# Substitutions in an antibody Fv modelled against primosomal replication protein N

The starting design was an antibody Fv, with its heavy chain (HC) lying against primosomal replication protein N from Betaproteobacteria and its light chain (LC) away from the interface. Every structure and outcome here was computed, and none was tested at the bench.

Target: MLTGKLLELAALRYTPAGIPALNFRIVHHSQQVEAGSPRLVECEMPALALGQTALLLAGAKPGDALRLTGFLAAKSLKSRTPVLHVNEIEFLEGIDHGI

Starting design: VH: QVQLVQSGAEVKKPGSSVKVSCKASGGTNSFPVYGWVRQAPGQGLEWVGSVLQVYGATNYARKFQGRVTITADKSSNIAYMELTSLRFEDTAVYYCARSRLKVRPGENPTFIIDFNVWGQGTTVTVSS VL: QSALTQPPSASGSPGQSVTISCTGTYNDVGYFDYASWYQQHAGKVPKLMIFEDSKRPSGVPDRFSGSKSGNTASLTVSGLQAEDEADYYCSSYDNTNKVMVFGGGTKLTVL

A model of the two together, with the target as the first chain:
């Protein structure tokens, strides 16, 4: 499970089997406690939505707050860059605090 | 947080129509789901219907199908419920509420209808 | 109509635990994790207390807990306090008819 804001949204595409596919990136910001000490955390994660999830997400915009659940897989046989394959997307109520 | 403010009380005659508004302020969710829940005097909660704002997709309780129209205007952040052919038993407080959209694997996306933000309610009285 | 079944009333003394049941079918309460619970004080708007069977929104005390077994969802209020006196409604998604349904409500009295 990963919470963050939509950073980039690629164009909707279709797999050879005709399944809608949408690549996007999410940025995560949080404050965590690690070994008893507070830590600011920031990371970006490439993600992939398939099927009706991709069709819905195509209407999203950068800055939308998301919670994603899914699994990690390699981008391709040639690239081991992890991509989050989403099973669930929750569109969160954002707080407009000037960010 | 998100706040929902509804239009004022209405007194209507049988056979007429009512349109209740619900203005959202705060929050930046691009995929809000607005729902309408009514409560007749001394009675429980009854779901009327919902709308996914971004695509205008609606879902209505069977008993209201054909008499209710629920809309949401993305640009104004106002949701509406219009109920036509009013009857005495339509006398109730009508709440608007807002839910998050959650999408899960399956044949179709499934809306999560867990209303975490509620308007103050609009009393609609149907009397002669 | 597909109403969810709740007892019309429940009661307990301060500090006790009370459990309110909500019985549906395999096509609603027993389907996925869509059970929710709402608290409504007299003259007030409903408040979401439990969603997705057992999750608490921010700001809801942990003495409110939700669970589900088969087609029955349960709300348990532990450490009962006077302010818990209210009506409680369960809800779920009816996957057969593609609609939301509420239970009839339970009036919780704190003795």
């Amino acid at each position: 499970m990963l919470t963050g804001k939509l950073l980039e949204l690629a164009a909707l595409r279709y797999t050879p089997a005709g399944i809608p596919a949408l690549n996007f990136r999410i940025v995560h910001h949080s404050q965590q406690v690690e070994a008893g000490s507070p830590r600011l955390v920031e990371c970006e994660m490439p993600a992939l939505a398939l099927g009706q999830t991709a069709l819905l997400l195509a209407g999203a915009k950068p800055g939308d707050a998301l919670r994603l659940t899914g699994f990690l897989a390699a981008k391709s046989l040639k690239s081991r860059t992890p991509v989050l394959h989403v099973n669930e997307i929750e569109f969160l109520e954002g707080i407009d605090h000037g960010i | 947080q998100v706040q929902l403010v509804q239009s004022g009380a209405e007194v209507k005659k049988p056979g007429s129509s009512v349109k209740v508004s619900c203005k959202a302020s705060g929050g930046t969710n691009s995929f809000p789901v607005y729902g309408w829940v009514r409560q007749a005097p001394g009675q429980g909660l009854e779901w009327v219907g919902s709308v996914l704002q971004v695509y205008g997709a609606t879902n209505y309780a069977r008993k209201f199908q054909g008499r209710v129209t629920i809309t949401a205007d993305k640009s104004s952040n106002i949701a509406y419920m219009e109920l036509t052919s009013l009857r005495f038993e339509d006398t109730a407080v009508y709440y608007c509420a807002r839910s998050r959209l959650k999408v899960r694997p399956g044949e179709n996306p499934t809306f999560i209808i867990d209303f975490n933000v509620w308007g103050q309610g609009t009393t609609v009285t149907v009397s002669s | 109509q597909s109403a969810l079944t709740q007892p019309p009333s429940a009661s307990g003394s301060p500090g006790q635990s009370v459990t309110i049941s909500c019985t549906g079918t395999y096509n609603d309460v027993g389907y996925f994790d869509y059970a929710s619970w709402y608290q409504q004080h007299a003259g007030k708007v409903p408040k979401l207390m439990i969603f997705e069977d057992s999750k608490r929104p921010s700001g809801v005390p942990d003495r409110f807990s939700g669970s589900k077994s088969g087609n029955t969802a349960s709300l348990t209020v532990s450490g009962l306090q006077a302010e818990d006196e209210a009506d409680y409604y369960c809800s779920s998604y009816d996957n057969t008819n593609k609609v939301m349904v509420f239970g009839g409500g339970t009036k919780l009295t704190v003795l």

Numbering runs sequentially along each chain, without an antibody numbering scheme. HC CDR3 followed a target strand from N87 to F91, pairing backbones and forming salt bridges with E88 and E90. HC CDR1 lay over the target's F91, L92 and E93 and reached a neighbouring helix around L56 and G59, where HC Y55 of CDR2 also made hydrogen bonds. Each candidate was compared with the parent sequence, meaning the best design up to that point.

Candidate 1. HC L101->E, in CDR3, was predicted to impair binding. The leucine had rested against the target's L56 and F91 while its backbone paired with F91. With glutamate, the Fv could not be placed reliably, perhaps because a charge sat poorly on that nonpolar patch. The starting design remained the parent sequence.

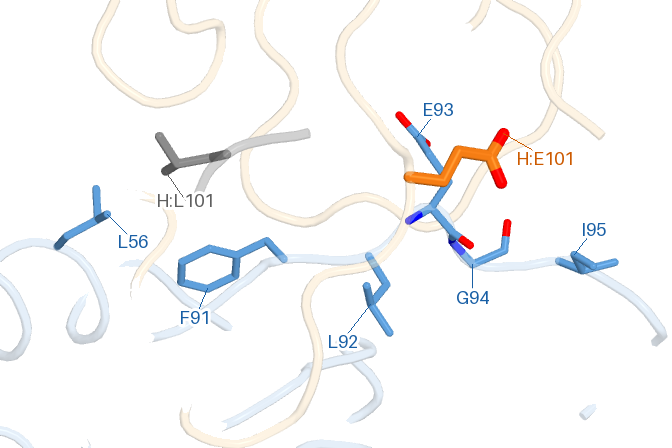
HC L101->E overlaid on the earlier pose near target L56 and F91, with the old side chain in gray, the new one in orange and target residues in blue. Throughout, dashed lines are the polar contacts of just the one model drawn; the text goes by what most predictions agree on, which may be fewer bonds.

Candidate 2. HC R100->Y with HC R104->H, both in CDR3, was predicted to be harmful. The arginines had formed salt bridges with the target's E90 and E88, respectively, although HC R100 also lay near the positive target R67. The new pose was uncertain. Losing charge complementarity was a plausible cause, but neither substitution was tested alone, and both were dropped.

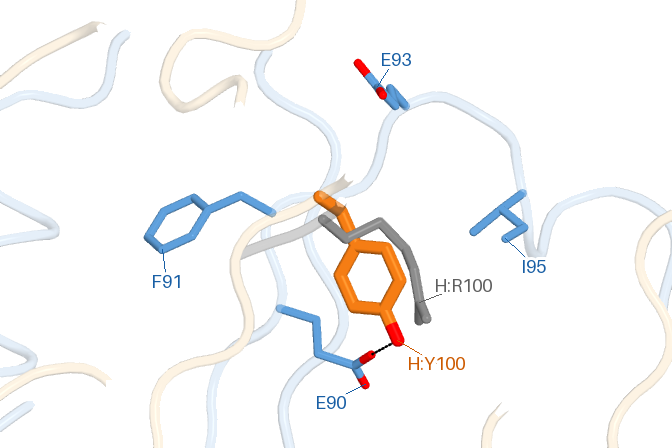
HC R100->Y, shown with target E90, F91 and E93.

Candidate 3. HC F31->E, in CDR1, was predicted to destabilize the complex. The ring had spanned helix and strand, touching the target's L56, G59, A60 and F91. Glutamate gave no dependable pose, probably being too polar to fill that space, so phenylalanine stayed.

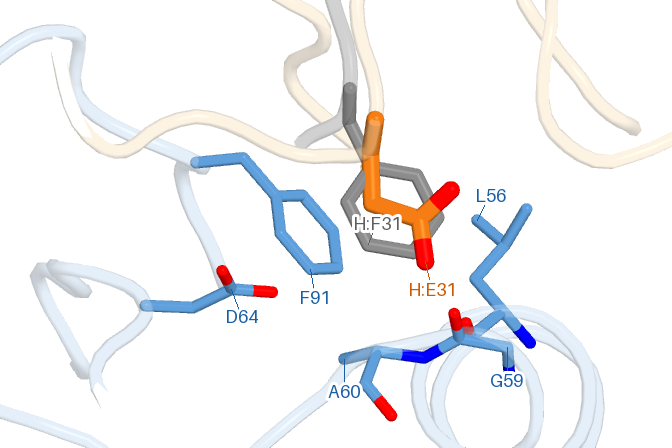
HC F31->E among target L56, G59, A60 and F91.

Candidate 4. With HC R98->P, at the base of CDR3, the Fv was predicted to bind worse. The arginine had made a salt bridge with the target's E93, and without it the placement became unclear. Proline has no charge to offer and may also have constrained the loop. It was not kept.

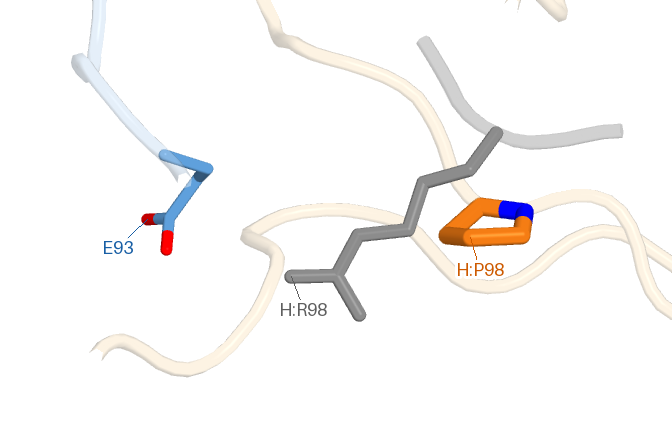
HC R98->P beside target E93.

Candidate 5. HC N29->R in CDR1, together with HC L101->H in CDR3, was predicted to impair binding. The asparagine had nestled against the target's F91, L92 and E93, hydrogen bonding to E93, while the leucine had covered target L56 and F91. No reliable pose emerged. Either substitution could have been responsible, and the parent sequence stood.

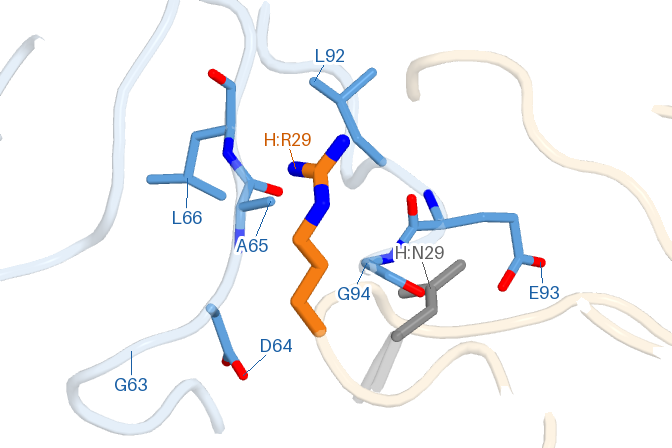
HC N29->R overlaid on the earlier pose near target D64, L92 and E93.

Candidate 6. HC N29->L alone was predicted to be harmful. Leucine is close to asparagine in size, but its side chain could not supply the hydrogen bond to the target's E93. The pose was again unresolved, suggesting that this spot needed polarity as well as shape. The asparagine remained.

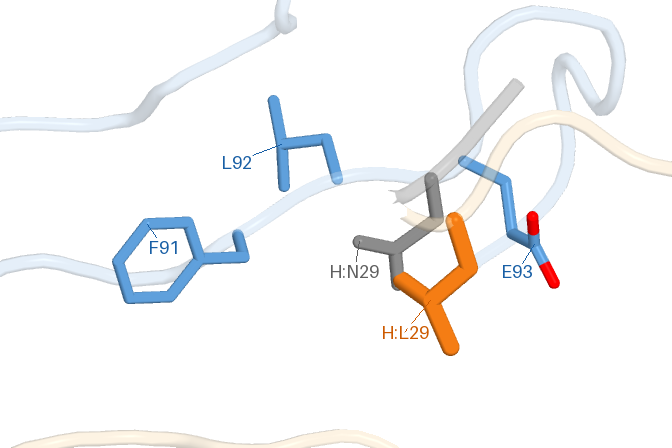
HC N29->L next to target F91, L92 and E93.

Candidate 7. HC S30->R in CDR1, with HC P105->A in CDR3, was predicted to improve binding greatly. The serine had hydrogen bonded to the target's K61 and D64. Arginine lay against both and formed a salt bridge with D64, despite the nearby positive charge of K61. Alanine kept the proline's contact with target N87 and added a hydrogen bond between their backbones, plausibly because it has the amide hydrogen that proline lacks. A hydrogen bond to target E93 was also lost at HC N29 and gained at the HC T28 backbone. The credit could not be divided, and both substitutions entered the parent sequence.

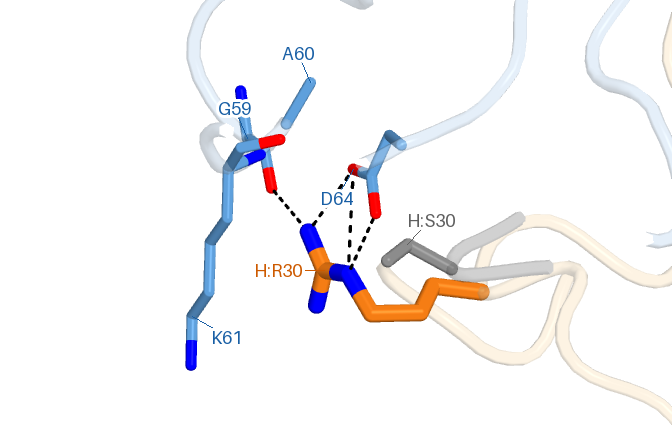
HC S30->R with target G59, A60, K61 and D64.

Candidate 8. HC R30->L with HC R98->F was predicted to destabilize the complex severely. The pair removed the salt bridges to the target's D64 and E93, and the Fv had no well-defined position. Nonpolar side chains probably made poor partners for those acids, though their separate effects were unknown. Both arginines were retained.

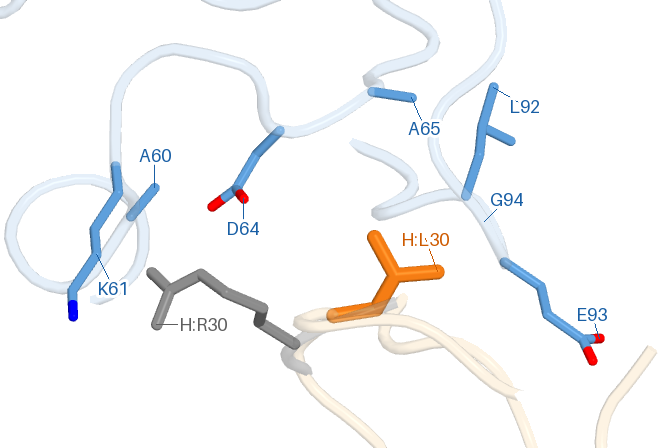
HC R30->L near target K61, D64 and E93.

Candidate 9. With HC R30->Y alone, the Fv was predicted to bind far worse. Tyrosine could not reproduce the salt bridge with the target's D64, and no trustworthy pose was found. This suggested that the arginine contributed something bulk could not replace, and it stayed.

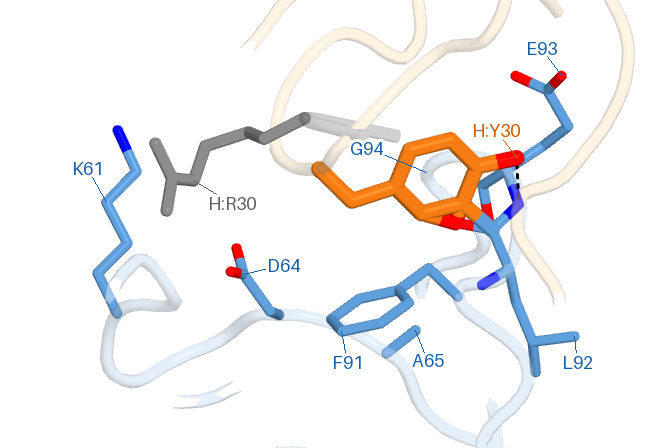
HC R30->Y near target K61, D64 and F91.

Candidate 10. HC R30->M with HC R98->Y was predicted to be very harmful. Methionine preserved some of arginine's reach and flexibility, but neither new residue could pair charges with the target's D64 or E93. The pose was uncertain, consistent with a need for positive charge at one or both sites. The parent sequence was unchanged.

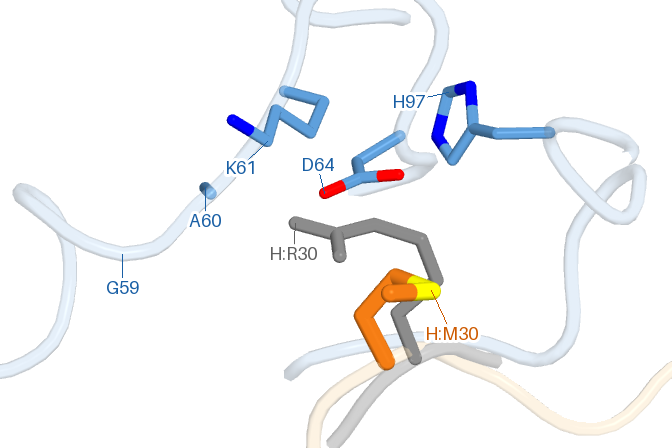
HC R30->M with target G59, A60, K61 and D64.

Candidate 11. HC L52->V in CDR2, with HC V103->I in CDR3, was predicted to impair binding. The leucine had only grazed the target's L56, and valine made no consistent contact. Isoleucine kept the backbone pairing with target I89 and the contacts with T53 and L56, and also reached F91. However, HC Y55 lost its hydrogen bond to the target G59 backbone, and HC L101 lost contact with target L56. The pair may have unsettled its neighbours, and neither substitution was kept.

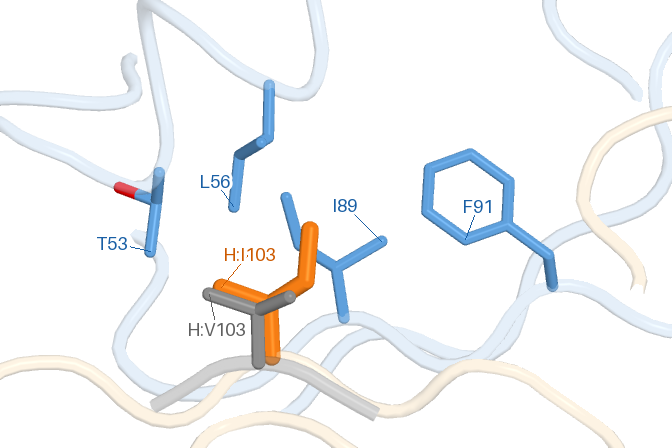
HC V103->I among target T53, L56, I89 and F91.

Candidate 12. With HC L101->K, the Fv was predicted to bind worse. Lysine preserved both the packing against the target's L56 and F91 and the backbone pairing, so the contacts alone did not explain the result. Together with the earlier glutamate and histidine, it suggested that this patch preferred a nonpolar partner. Leucine stayed.

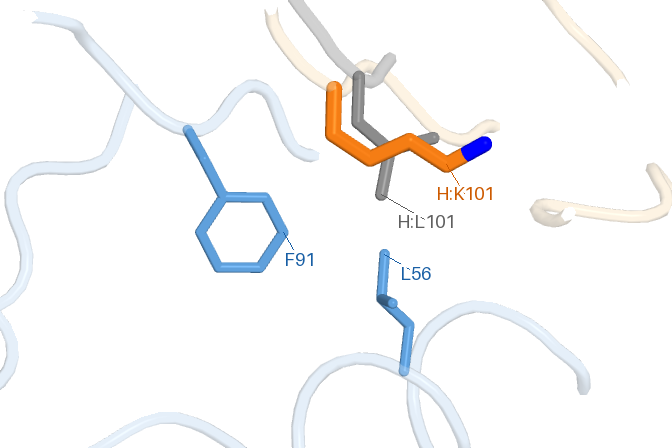
HC L101->K against target L56 and F91.

Candidate 13. HC E107->P, in CDR3, was predicted to stabilize the complex greatly. The glutamate had merely brushed the target's Q52, and proline had no lasting contact. Elsewhere, HC F111 settled against target Q52, while the HC T28 hydrogen bond to target E93 disappeared. These small shifts hardly explained the gain. Proline may have stiffened the loop, or removing an acid may have helped near an acidic strand. This became the parent sequence.

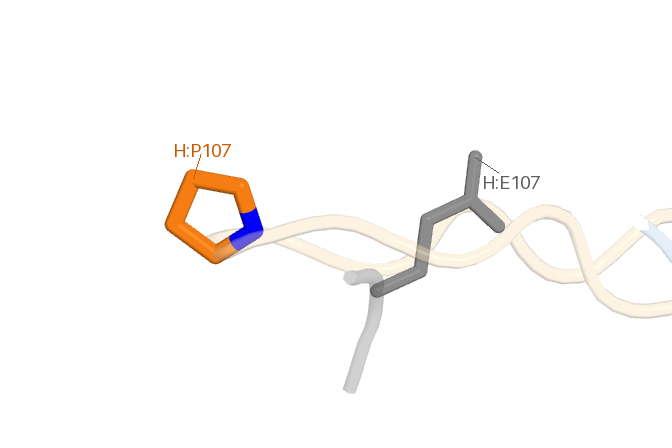
HC E107->P, with the old binder overlaid on the new pose and no target residue close enough to be drawn.

Candidate 14. HC N29->I was predicted to impair binding sharply. In the parent sequence, the asparagine had hydrogen bonded to the target's F91 backbone and touched F91, L92 and E93. Isoleucine held none of these contacts, and HC F31 lost touch with target L56. Given the leucine and arginine results, a compact polar side chain seemed to suit this position, and asparagine was kept.

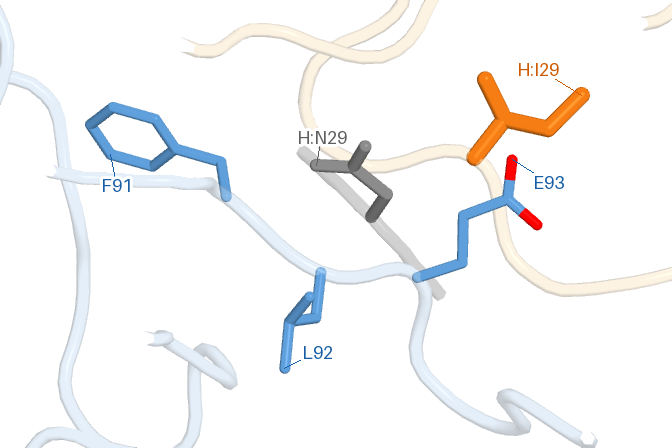
HC N29->I near target F91, L92 and E93.

Candidate 15. HC R98->V was predicted to be strongly harmful. The salt bridge with the target's E93 vanished, and valine found no regular partner. CDR1 also shifted: HC F31 met target E93 and HC P32 met target F91 and L92, while HC N29 lost its hold on those last two. The arginine had apparently helped keep that loop in position, and it remained.

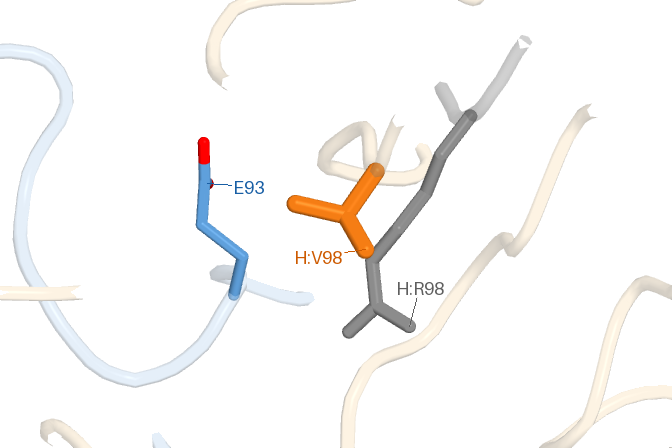
HC R98->V with target E93.

Candidate 16. HC P109->L, in CDR3, was predicted to be helpful. Proline had touched only the target's Q52. Leucine lay against target Q52, T53 and L56 and made a backbone hydrogen bond to Q52, while HC F111 gave up its contact there. Broader coverage of the helix probably outweighed that loss, and the substitution was carried forward.

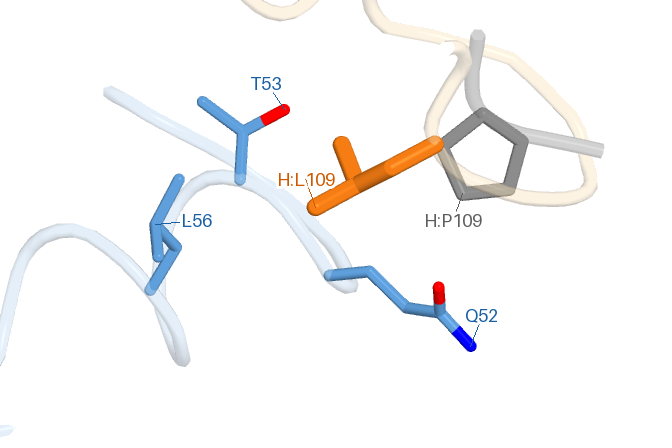
HC P109->L against target Q52, T53 and L56.

Candidate 16 was the best design overall, carrying HC S30->R, P105->A, E107->P and P109->L with the LC unchanged. It was predicted to bind far better than the starting design, and its interface was modelled with confidence.

Final design: VH: QVQLVQSGAEVKKPGSSVKVSCKASGGTNRFPVYGWVRQAPGQGLEWVGSVLQVYGATNYARKFQGRVTITADKSSNIAYMELTSLRFEDTAVYYCARSRLKVRAGPNLTFIIDFNVWGQGTTVTVSS VL: QSALTQPPSASGSPGQSVTISCTGTYNDVGYFDYASWYQQHAGKVPKLMIFEDSKRPSGVPDRFSGSKSGNTASLTVSGLQAEDEADYYCSSYDNTNKVMVFGGGTKLTVL

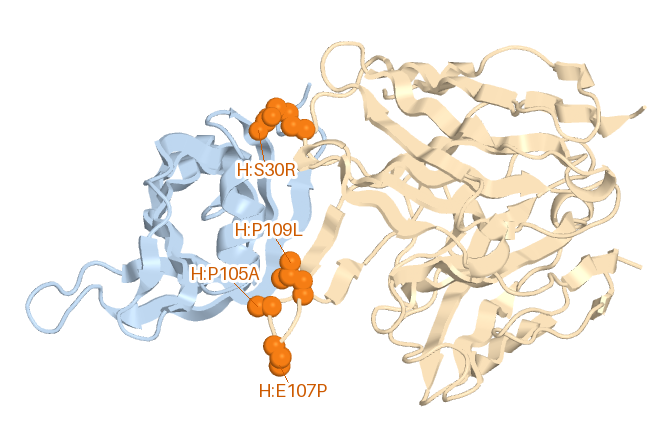
The whole final complex, with the target in pale blue, the binder in pale orange and side chains that differ from the start as orange spheres.

In sum, the predictions favored nonpolar cover for the target's L56 and F91, supplied by HC F31 and L101 and extended along the helix by HC L109. They favored positive charges facing the surrounding acids, most clearly HC R30 at target D64 and HC R98 at target E93. HC R100, K102 and R104 met target E90 and E88, though their individual worth was not established.

The favored design also paired the backbones of HC L101, V103 and A105 with target F91, I89 and N87, and hydrogen bonded HC Y55 to the helix backbone. It had a small polar asparagine at HC 29 and a proline at HC 107, just off the contact surface. The predictions argued against putting charges on the nonpolar patch, trading the salt-bridging arginines for neutral residues, or making HC 29 hydrophobic.